Engineer: The target is a Fis family transcriptional regulator from Microbacteriaceae, or possibly one domain of it: MRWDNLFDDLEGQWETARLAEERDQRAEEERVRVARTVVRDRLRALTASDQGRPLRLSLSDGTWVDIRAKVLGRDCLSGDLVVPGEASASREERACILPLASVHALAMDRDQIRTSLQPLSELPPERGIVDRIGLPFVLRDLCRRRARVELRLAGSVVGGTLDRVARDHVDVAVHEAGTPRRESAVLGYRLVPLVGIVLVRV

The starting binder is a nanobody: QVQLQESGGGLVQAGGSLRLSCAASAASSNILIWGWYRQAPGKERAAAAAADFDGNTFAADSVKGRFTISRDNAKNTVYLQMNSLKPEDTAVYYCAAVFRNSLYRQYWGQGTQVTVSS

Modelled complex:
């Protein structure tokens, strides 16, 4: 009788020690995995898993924006700007392209932190075709369809039509919103390096 | 709503050829990148071949020289010509398209099975 209880206690202690060792091993493996994670991985996890929730981003011009991310490309994020107190903005007026290089910080709560650290192997596959969508590709599309864009730079905004998209810069014919790109409506021209673009509004 | 419909899958012997087709319900002028992914059993879905609106094509290293992508804008259809098929090409093949007017969102077809027997 007493010996049966003693053996049950010893088996319980061995099982508890084994489970603790397995927990320690898993924790170390997780630490190594997280140490290799890059910012793009965390943005991909948030974009894929946390639908409808805006990302709060600090940009290289010192401002904050809220973006409902839709597509994470090679080096940019497309989505909708969330404007405080403006509920009636059309989708076209809220659409934006954010170069990832202009992101200085991402503000997250605890749920977003957890989601952003999810292993990429557990996410729906999005590799291949979207990896070819970089900022120059998007700008060429906007240029070909003669879309008026607003380019936010550090300390200024350039609004107009893209006349040319080159390897590392764009040419902008500056004109007011609501006015087509006609030679008489052009207020000036700007050469804008791609690296200087903080945000593209489309 | 954009719909992509694949056809042309099936069983083929190693060394054989197969042509996949994908028809889009929306005008191809709004399709910026159009191509094919594949998912082999127990593996992740991966890009096989695609073409952009400039006519540039790209293909995975494992299929270069064997797979050719083309599109027929009049028919709103993209084709994948698969030659010199190998057993490792066995997979479900998915048509995928990136659309301009949905902020470059990617849409998927239902998939078509390709089985290459040795």
């Amino acid at each position: 009788m007493r010996w049966d209880n003693l053996f049950d206690d010893l088996e319980g202690q061995w099982e508890t020690a084994r489970l603790a060792e397995e927990r320690d091993q898993r924790a170390e493996e997780e630490r190594v995995r997280v140490a290799r994670t890059v910012v793009r991985d965390r943005l991909r996890a948030l974009t894929a898993s946390d639908q409808g929730r805006p990302l709060r981003l600090s940009l290289s011009d010192g401002t904050w924006v809220d973006i409902r991310a839709k597509v994470l490309g090679r080096d940019c994020l497309s989505g909708d700007l969330v404007v405080p107190g403006e509920a009636s903005a059309s989708r076209e007026e809220r659409a934006c392209i954010l170069p990832l290089a202009s992101v200085h910080a991402l503000a997250m709560d605890r749920d977003q932190i957890r989601t952003s650290l999810q292993p990429l192997s557990e996410l729906p596959p999005e590799r291949g075709i979207v990896d070819r969508i970089g900022l120059p590709f998007v700008l060429r599309d906007l240029c070909r369809r003669r879309a008026r864009v607003e380019l936010r730079l550090a300390g200024s905004v350039v609004g107009g039509t893209l006349d040319r998209v080159a390897r590392d810069h764009v040419d902008v014919a500056v004109h007011e919103a609501g006015t087509p790109r006609r030679e008489s409506a052009v207020l000036g021209y700007r050469l804008v390096p791609l690296v200087g673009i903080v945000l593209v509004r489309v | 709503q954009v719909q992509l419909q694949e056809s042309g899958g099936g069983l083929v012997q190693a060394g054989g050829s197969l042509r996949l087709s994908c028809a889009a319900s929306a005008a191809s002028s709004n399709i910026l990148i159009w191509g094919w992914y594949r998912q082999a059993p127990g593996k992740e879905r991966a890009a096989a071949a695609a073409a952009d609106f400039d006519g540039n094509t790209f293909a995975a290293d494992s299929v270069k020289g064997r797979f050719t992508i083309s599109r027929d804008n009049a028919k709103n259809t993209v084709y994948l010509q698969m030659n010199s098929l190998k057993p490792e090409d066995t997979a479900v093949y998915y048509c995928a398209a990136v659309f301009r007017n949905s902020l470059y969102r990617q849409y998927w077809g239902q998939g078509t099975q390709v089985t290459v027997s040795s």

Numbering is sequential along each chain, with no antibody scheme. What is the site like?

Analyst: The target offers a loop with hydrophobic Ile129 and Ile133, a helix carrying Phe137 beside charged Arg140, Asp141 and Arg144, and a strand surface around Lys70, Ser78, Gly79 and Ala95. The binder's CDR1 and CDR2 face the loop and helix, its framework meets the loop, and CDR3 reaches the strands. All structures and binding effects here are predictions from assessing modelled interfaces, not measurements.

Engineer: Each step modifies the parent, the best binder so far. What does p.Leu103Ile do in CDR3?

Analyst: It is computed to be neutral, so the parent stays. The binder's Leu103 rests against target Lys70, Gly79 and Ala95, with a backbone hydrogen bond to Ser78. Isoleucine, which branches closer to the backbone, keeps Lys70 and Gly79 but gives up the rest, and binder Tyr104 leaves target Ile97. Those contacts appear dispensable.

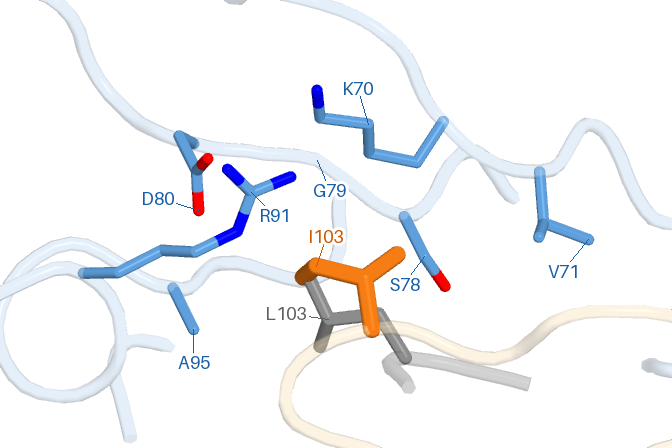
p.Leu103Ile near target Lys70, Gly79 and Ala95, with the old side chain gray, the new one orange and target residues blue. Throughout, dashed lines are the polar contacts of just the one model drawn; the discussion ignores those that don't recur across predictions.

Engineer: And p.Asp52Ile + p.Asp54Gly + p.Tyr104Arg?

Analyst: That is a large predicted loss, and the binder has no reliable placement. In the parent, CDR2's Asp52 grazes target Phe137 and Asp54 forms a salt bridge with Arg144, while Tyr104 lies against Ile97 and Val138 and hydrogen-bonds to Asp141. Glycine cannot make the salt bridge, and arginine brings charge to a partly hydrophobic spot. Either could matter, but their effects cannot be separated.

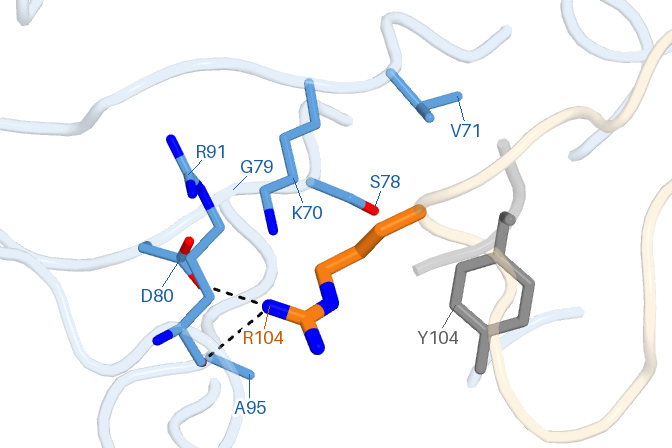
p.Tyr104Arg with target Lys70, Val71, Ser78 and Gly79.

Engineer: How does p.Gly35Leu + p.Phe58Asp + p.Arg105Trp fare?

Analyst: The combination is computed to be unfavorable, with an uncertain binding position. The binder's Gly35 only brushes target Ile129, and its Arg105 is marginal to Lys70 and Val71, while Phe58 lies against Arg132. Added bulk at 35 or 105 might crowd the fit, and aspartate removes a ring at 58, but no single cause stands out.

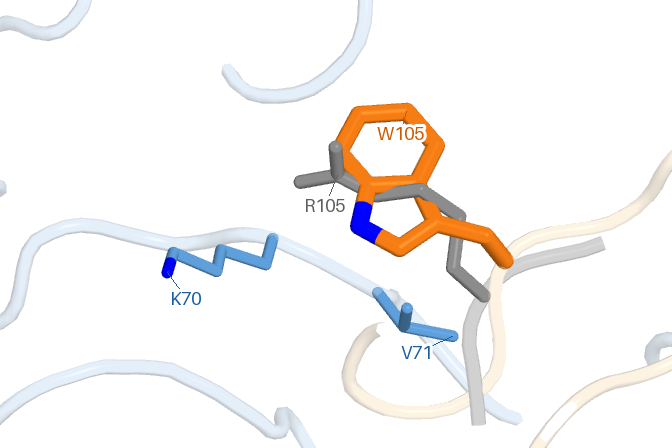
p.Arg105Trp beside target Lys70 and Val71.

Engineer: What about p.Asp52Asn alone?

Analyst: It gives a predicted loss. Asparagine sits more closely against target Phe137, and framework Tyr37 gains Gly128. However, binder Asp54 loses its salt bridge to Arg144, Arg45 leaves target Pro125, and Ala50 leaves Ile129. The negative charge at 52 may help position CDR2 near the target's arginines, despite making little direct contact.

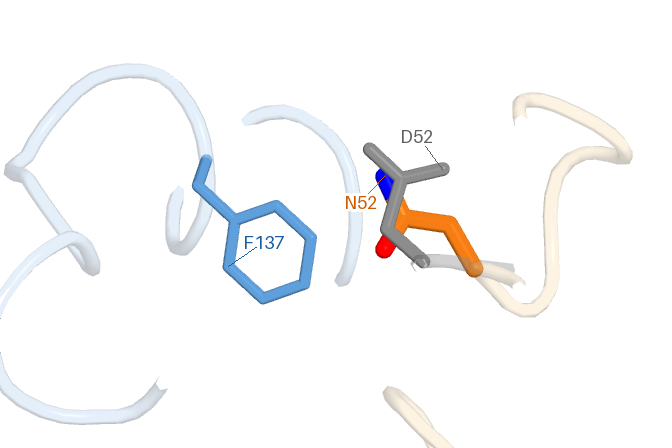
p.Asp52Asn beside target Phe137.

Engineer: What happens next door, with p.Phe53Lys?

Analyst: This too is computed to be unfavorable, and no convincing arrangement emerges. The binder's Phe53 spreads across target Phe137, Asp141 and Arg144. Lysine could in principle pair with Asp141, but it lacks the flat ring and may be repelled by Arg144.

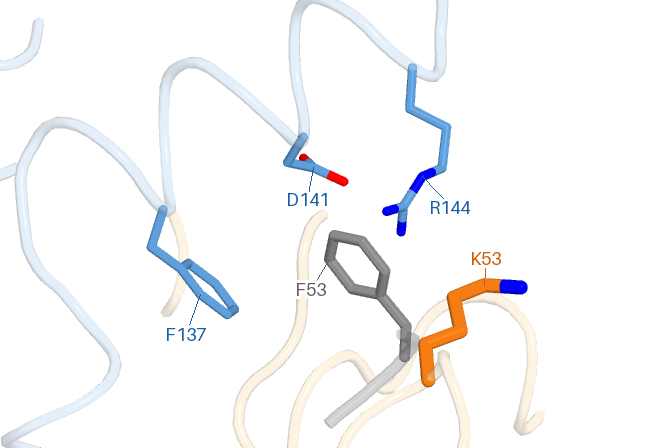
p.Phe53Lys with target Phe137, Asp141 and Arg144.

Engineer: And p.Phe53Ile?

Analyst: The prediction is essentially unchanged, and Phe53 is retained. Isoleucine keeps only a glancing contact with target Arg144. Elsewhere, binder Gln106 gains a hydrogen bond to the Ile129 backbone and Tyr37 meets Gly128, though Arg45 leaves Pro125. The new grip on the loop may compensate for the missing ring.

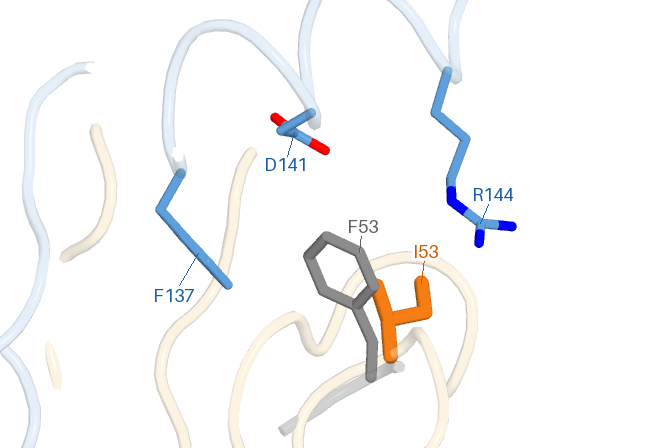
p.Phe53Ile with target Phe137, Asp141 and Arg144.

Engineer: Back in CDR3, what comes of p.Leu103Pro?

Analyst: A predicted gain, and this becomes the parent. Proline stays against target Gly79 and Ala95 but gives up the Lys70 contact and the backbone hydrogen bond to Ser78. Meanwhile, the backbone of binder Ser102 hydrogen-bonds to Lys70. Proline restricts backbone rotation, so it may hold CDR3 in a shape that suits the strands.

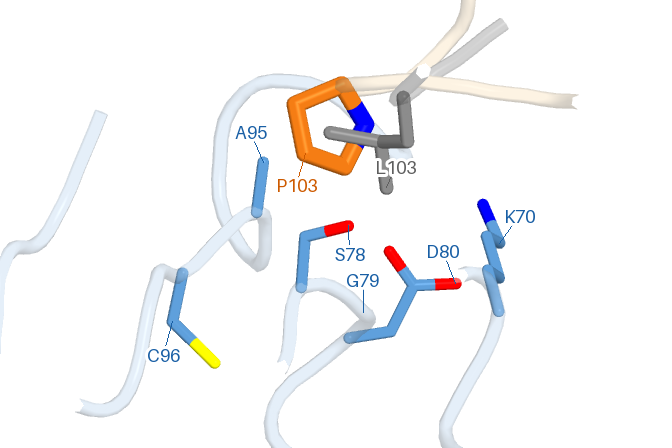
p.Leu103Pro among target Lys70, Ser78, Gly79 and Ala95.

Engineer: With Pro103 in place, what does p.Phe58Trp do?

Analyst: It makes no appreciable predicted difference and is not adopted. The binder's Phe58 lies against target Arg132, whereas tryptophan only skims it. An aromatic face can interact well with arginine, but the larger ring brings no closer fit here.

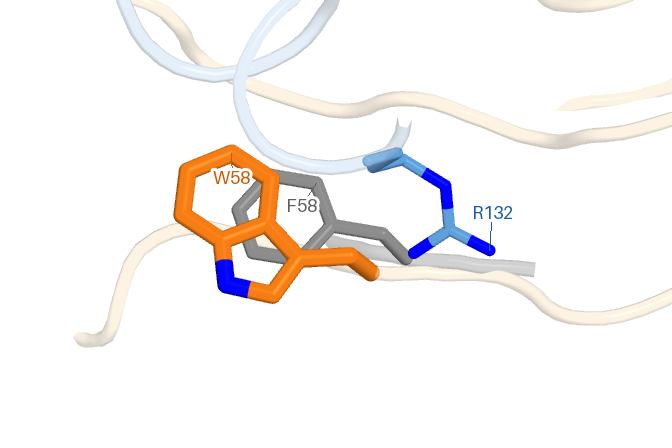
p.Phe58Trp beside target Arg132.

Engineer: What is the result of p.Ile33Tyr + p.Ala50Met + p.Asn56Val?

Analyst: The set is computed to be strongly unfavorable, leaving the binder's orientation unresolved. In this parent, CDR1's Ile33 nestles among target Ile129, Arg132, Ile133 and Phe137. Binder Ala50 has no consistent partner, and Asn56 hardly reaches Arg132. Tyrosine may be too large for the enclosed position, though the other substitutions could also be responsible.

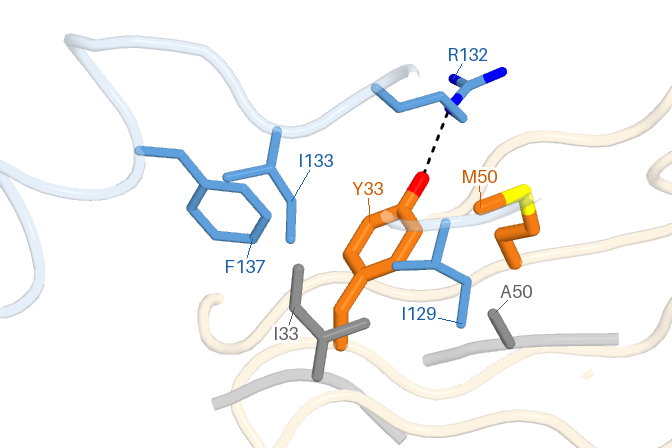
p.Ile33Tyr + p.Ala50Met with target Ile129, Arg132, Ile133 and Phe137.

Engineer: And p.Thr57Tyr + p.Arg100Ser + p.Tyr104Asp?

Analyst: This step brings a large predicted loss, without a dependable model of the complex. The binder's Thr57 has no stable target contact, but Arg100 and Tyr104 both engage target Asp141, by a salt bridge and a hydrogen bond respectively. Serine removes the bridge, and aspartate puts a like charge near Asp141 in place of a ring against Ile97 and Val138. These are plausible causes, though neither is isolated.

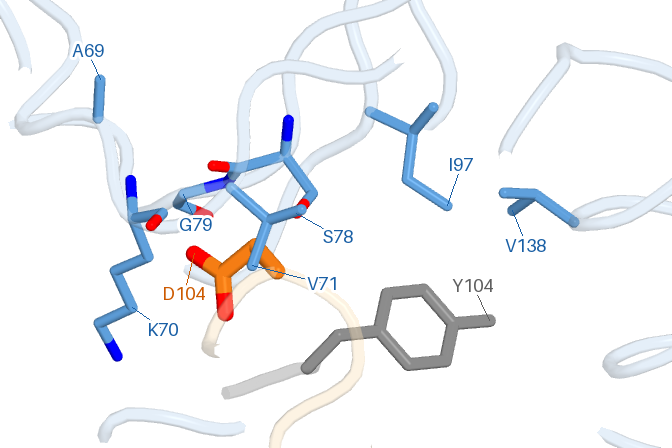
p.Tyr104Asp overlaid on the parent's pose, with target Val71, Ser78, Ile97 and Val138.

Engineer: What about p.Ile33Trp + p.Thr57Ile + p.Ala96Pro?

Analyst: It is computed to be very unfavorable, and where the binder sits is unclear. Tryptophan demands much more room than Ile33 occupies between the target's loop and Phe137. Binder Ala96 only grazes target Ile129, but proline could distort the base of CDR3. Either might explain it, and a contribution from position 57 cannot be excluded.

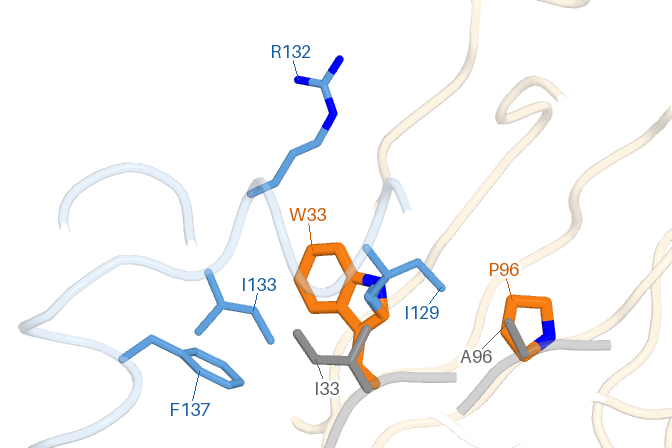
p.Ile33Trp + p.Ala96Pro with target Ile129, Arg132, Ile133 and Phe137.

Engineer: How does p.Asp54Glu + p.Phe58Trp + p.Ser102Thr compare?

Analyst: It yields a large predicted gain, and all three substitutions enter the parent. Binder Asp54 by now pairs with target Arg140, and the longer glutamate keeps that salt bridge while also lying against the arginine. Trp58 again only skims Arg132. Thr102 exchanges serine's backbone hydrogen bond to Lys70 for contact with Ala95.

Nearby, binder Pro103 meets target Lys70, and Tyr104 gains Val71 and a backbone hydrogen bond to Ser78. Tyr104 loses its packing against Asp141 but keeps that hydrogen bond, and Phe53 leaves Arg140. Since Trp58 alone is neutral, Glu54, Thr102 or the combination probably accounts for the gain.

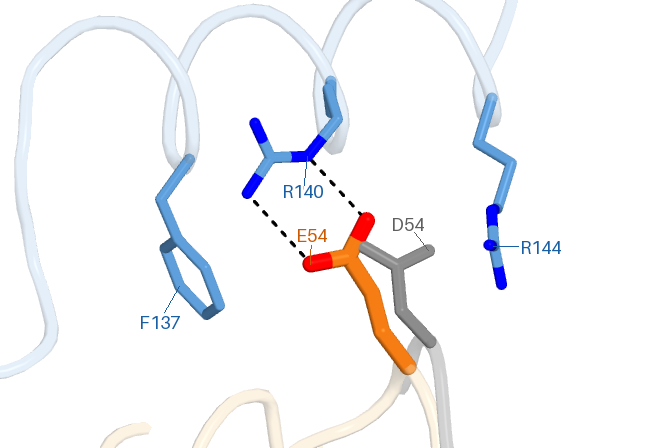
p.Asp54Glu with target Phe137, Arg140 and Arg144.

Engineer: On that parent, what does p.Phe53Leu do?

Analyst: The predicted loss is large. Leucine holds none of the ring's contacts with target Phe137, Asp141 and Arg144. Binder Glu54 also loses its packing on Arg140, Pro103 leaves Lys70, and Tyr104 loses its hydrogen bond to Ser78, while Ala50 gains Ile129. Isoleucine is tolerated on the earlier parent, so a ring is not always required. The difference may reflect side-chain shape or the changed parent.

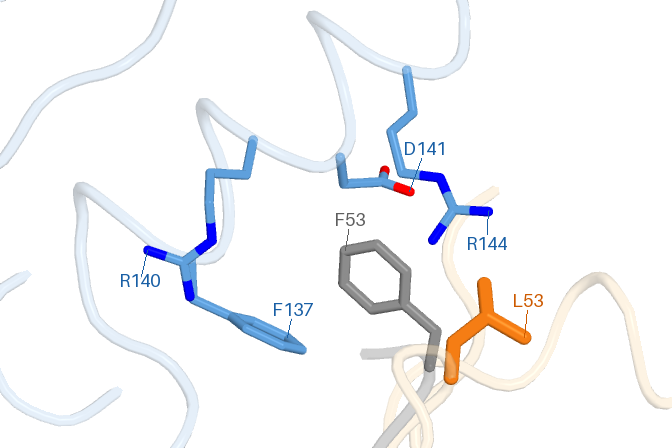
p.Phe53Leu with target Phe137, Arg140, Asp141 and Arg144.

Engineer: And p.Pro103Phe?

Analyst: That substitution is computed to be unfavorable. The binder's Pro103 now touches target Lys70, Ser78, Gly79 and Asp80. Phenylalanine keeps Ser78 but shifts toward Ala95, Cys96 and Ile97. Although binder Gln106 gains Val130, Tyr104 loses both its packing and its backbone hydrogen bond with Ser78. Loop shape seems to matter more here than added hydrophobic surface.

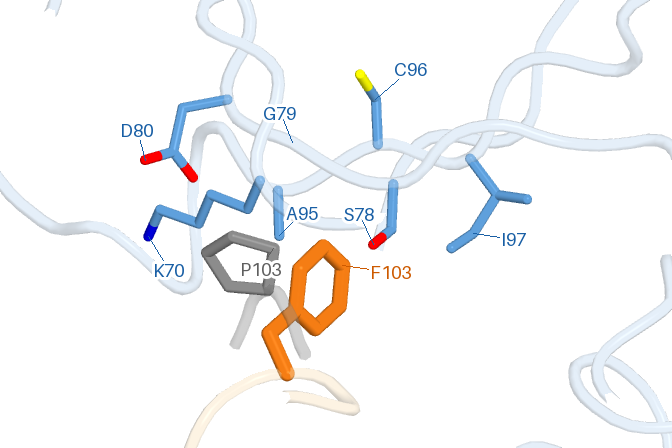
p.Pro103Phe with target Lys70, Ser78, Gly79, Asp80, Ala95, Cys96 and Ile97.

Engineer: What follows from p.Tyr104Phe?

Analyst: A predicted loss. The binder's ring still meets target Val71 and Val138, and its backbone still bonds to Ser78. The hydrogen bond to Asp141 disappears, as does the packing against Ser78. Because only the hydroxyl is removed, this suggests that its bond to Asp141 is useful.

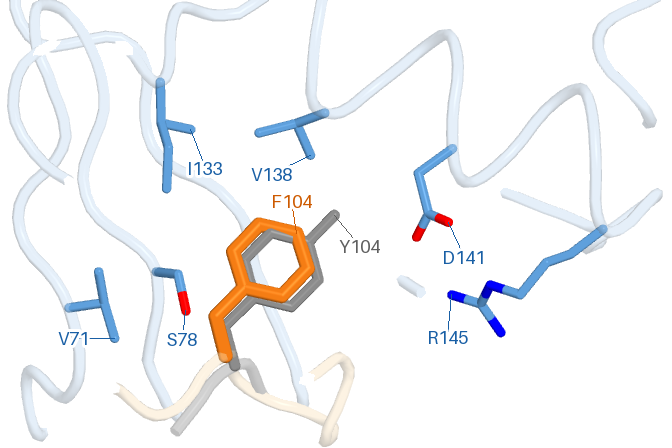
p.Tyr104Phe with target Val71, Ser78, Val138 and Asp141.

Engineer: What does p.Ile33Thr do in CDR1?

Analyst: It is computed to be favorable and is carried forward. Threonine keeps isoleucine's contacts with target Ile129, Ile133 and Phe137, drops Arg132, and adds a hydrogen bond to the Ile129 backbone. Binder Pro103 loses contact with Ser78. A small branched residue with a hydroxyl appears to satisfy both the hydrophobic surroundings and the loop's polar backbone.

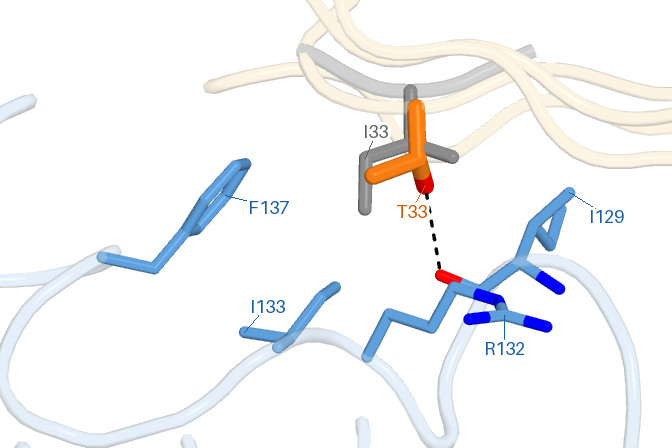
p.Ile33Thr with target Ile129, Arg132, Ile133 and Phe137.

Engineer: Which design comes out best overall?

Analyst: The one carrying p.Ile33Thr + p.Asp54Glu + p.Phe58Trp + p.Ser102Thr + p.Leu103Pro. It shows a large predicted gain over the start, with a confidently modelled interface.

Its sequence is: QVQLQESGGGLVQAGGSLRLSCAASAASSNILTWGWYRQAPGKERAAAAAADFEGNTWAADSVKGRFTISRDNAKNTVYLQMNSLKPEDTAVYYCAAVFRNTPYRQYWGQGTQVTVSS

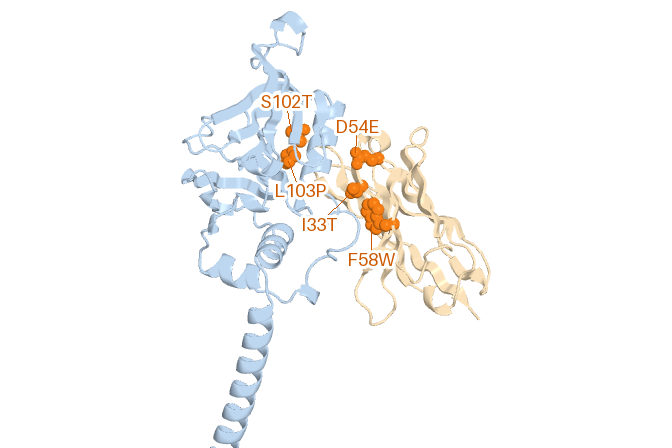
The whole final complex, with the target pale blue, the binder pale orange and side chains that differ from the start as orange spheres.

Engineer: So what does this target want from a binder?

Analyst: At the target's loop, the predictions favor a compact residue at binder position 33 that can both pack and hydrogen-bond, supported by Tyr37 bonding to the backbone and Val98 against Ile129 and Ile133. At the helix, they favor Phe53 over target Phe137, flanked by acidic Asp52 and Glu54, with the glutamate paired to Arg140. Target Asp141 is met by binder Arg100 and the Tyr104 hydroxyl. Against the strands, they favor rigid Pro103, with Thr102 beside it, while position 58 accepts either phenylalanine or tryptophan.

The predictions argue against lysine or leucine at binder position 53, asparagine at 52, and phenylalanine at 103 or 104. Large aromatics at 33 and charged residues at 104 also look risky, though that evidence comes only from combined substitutions.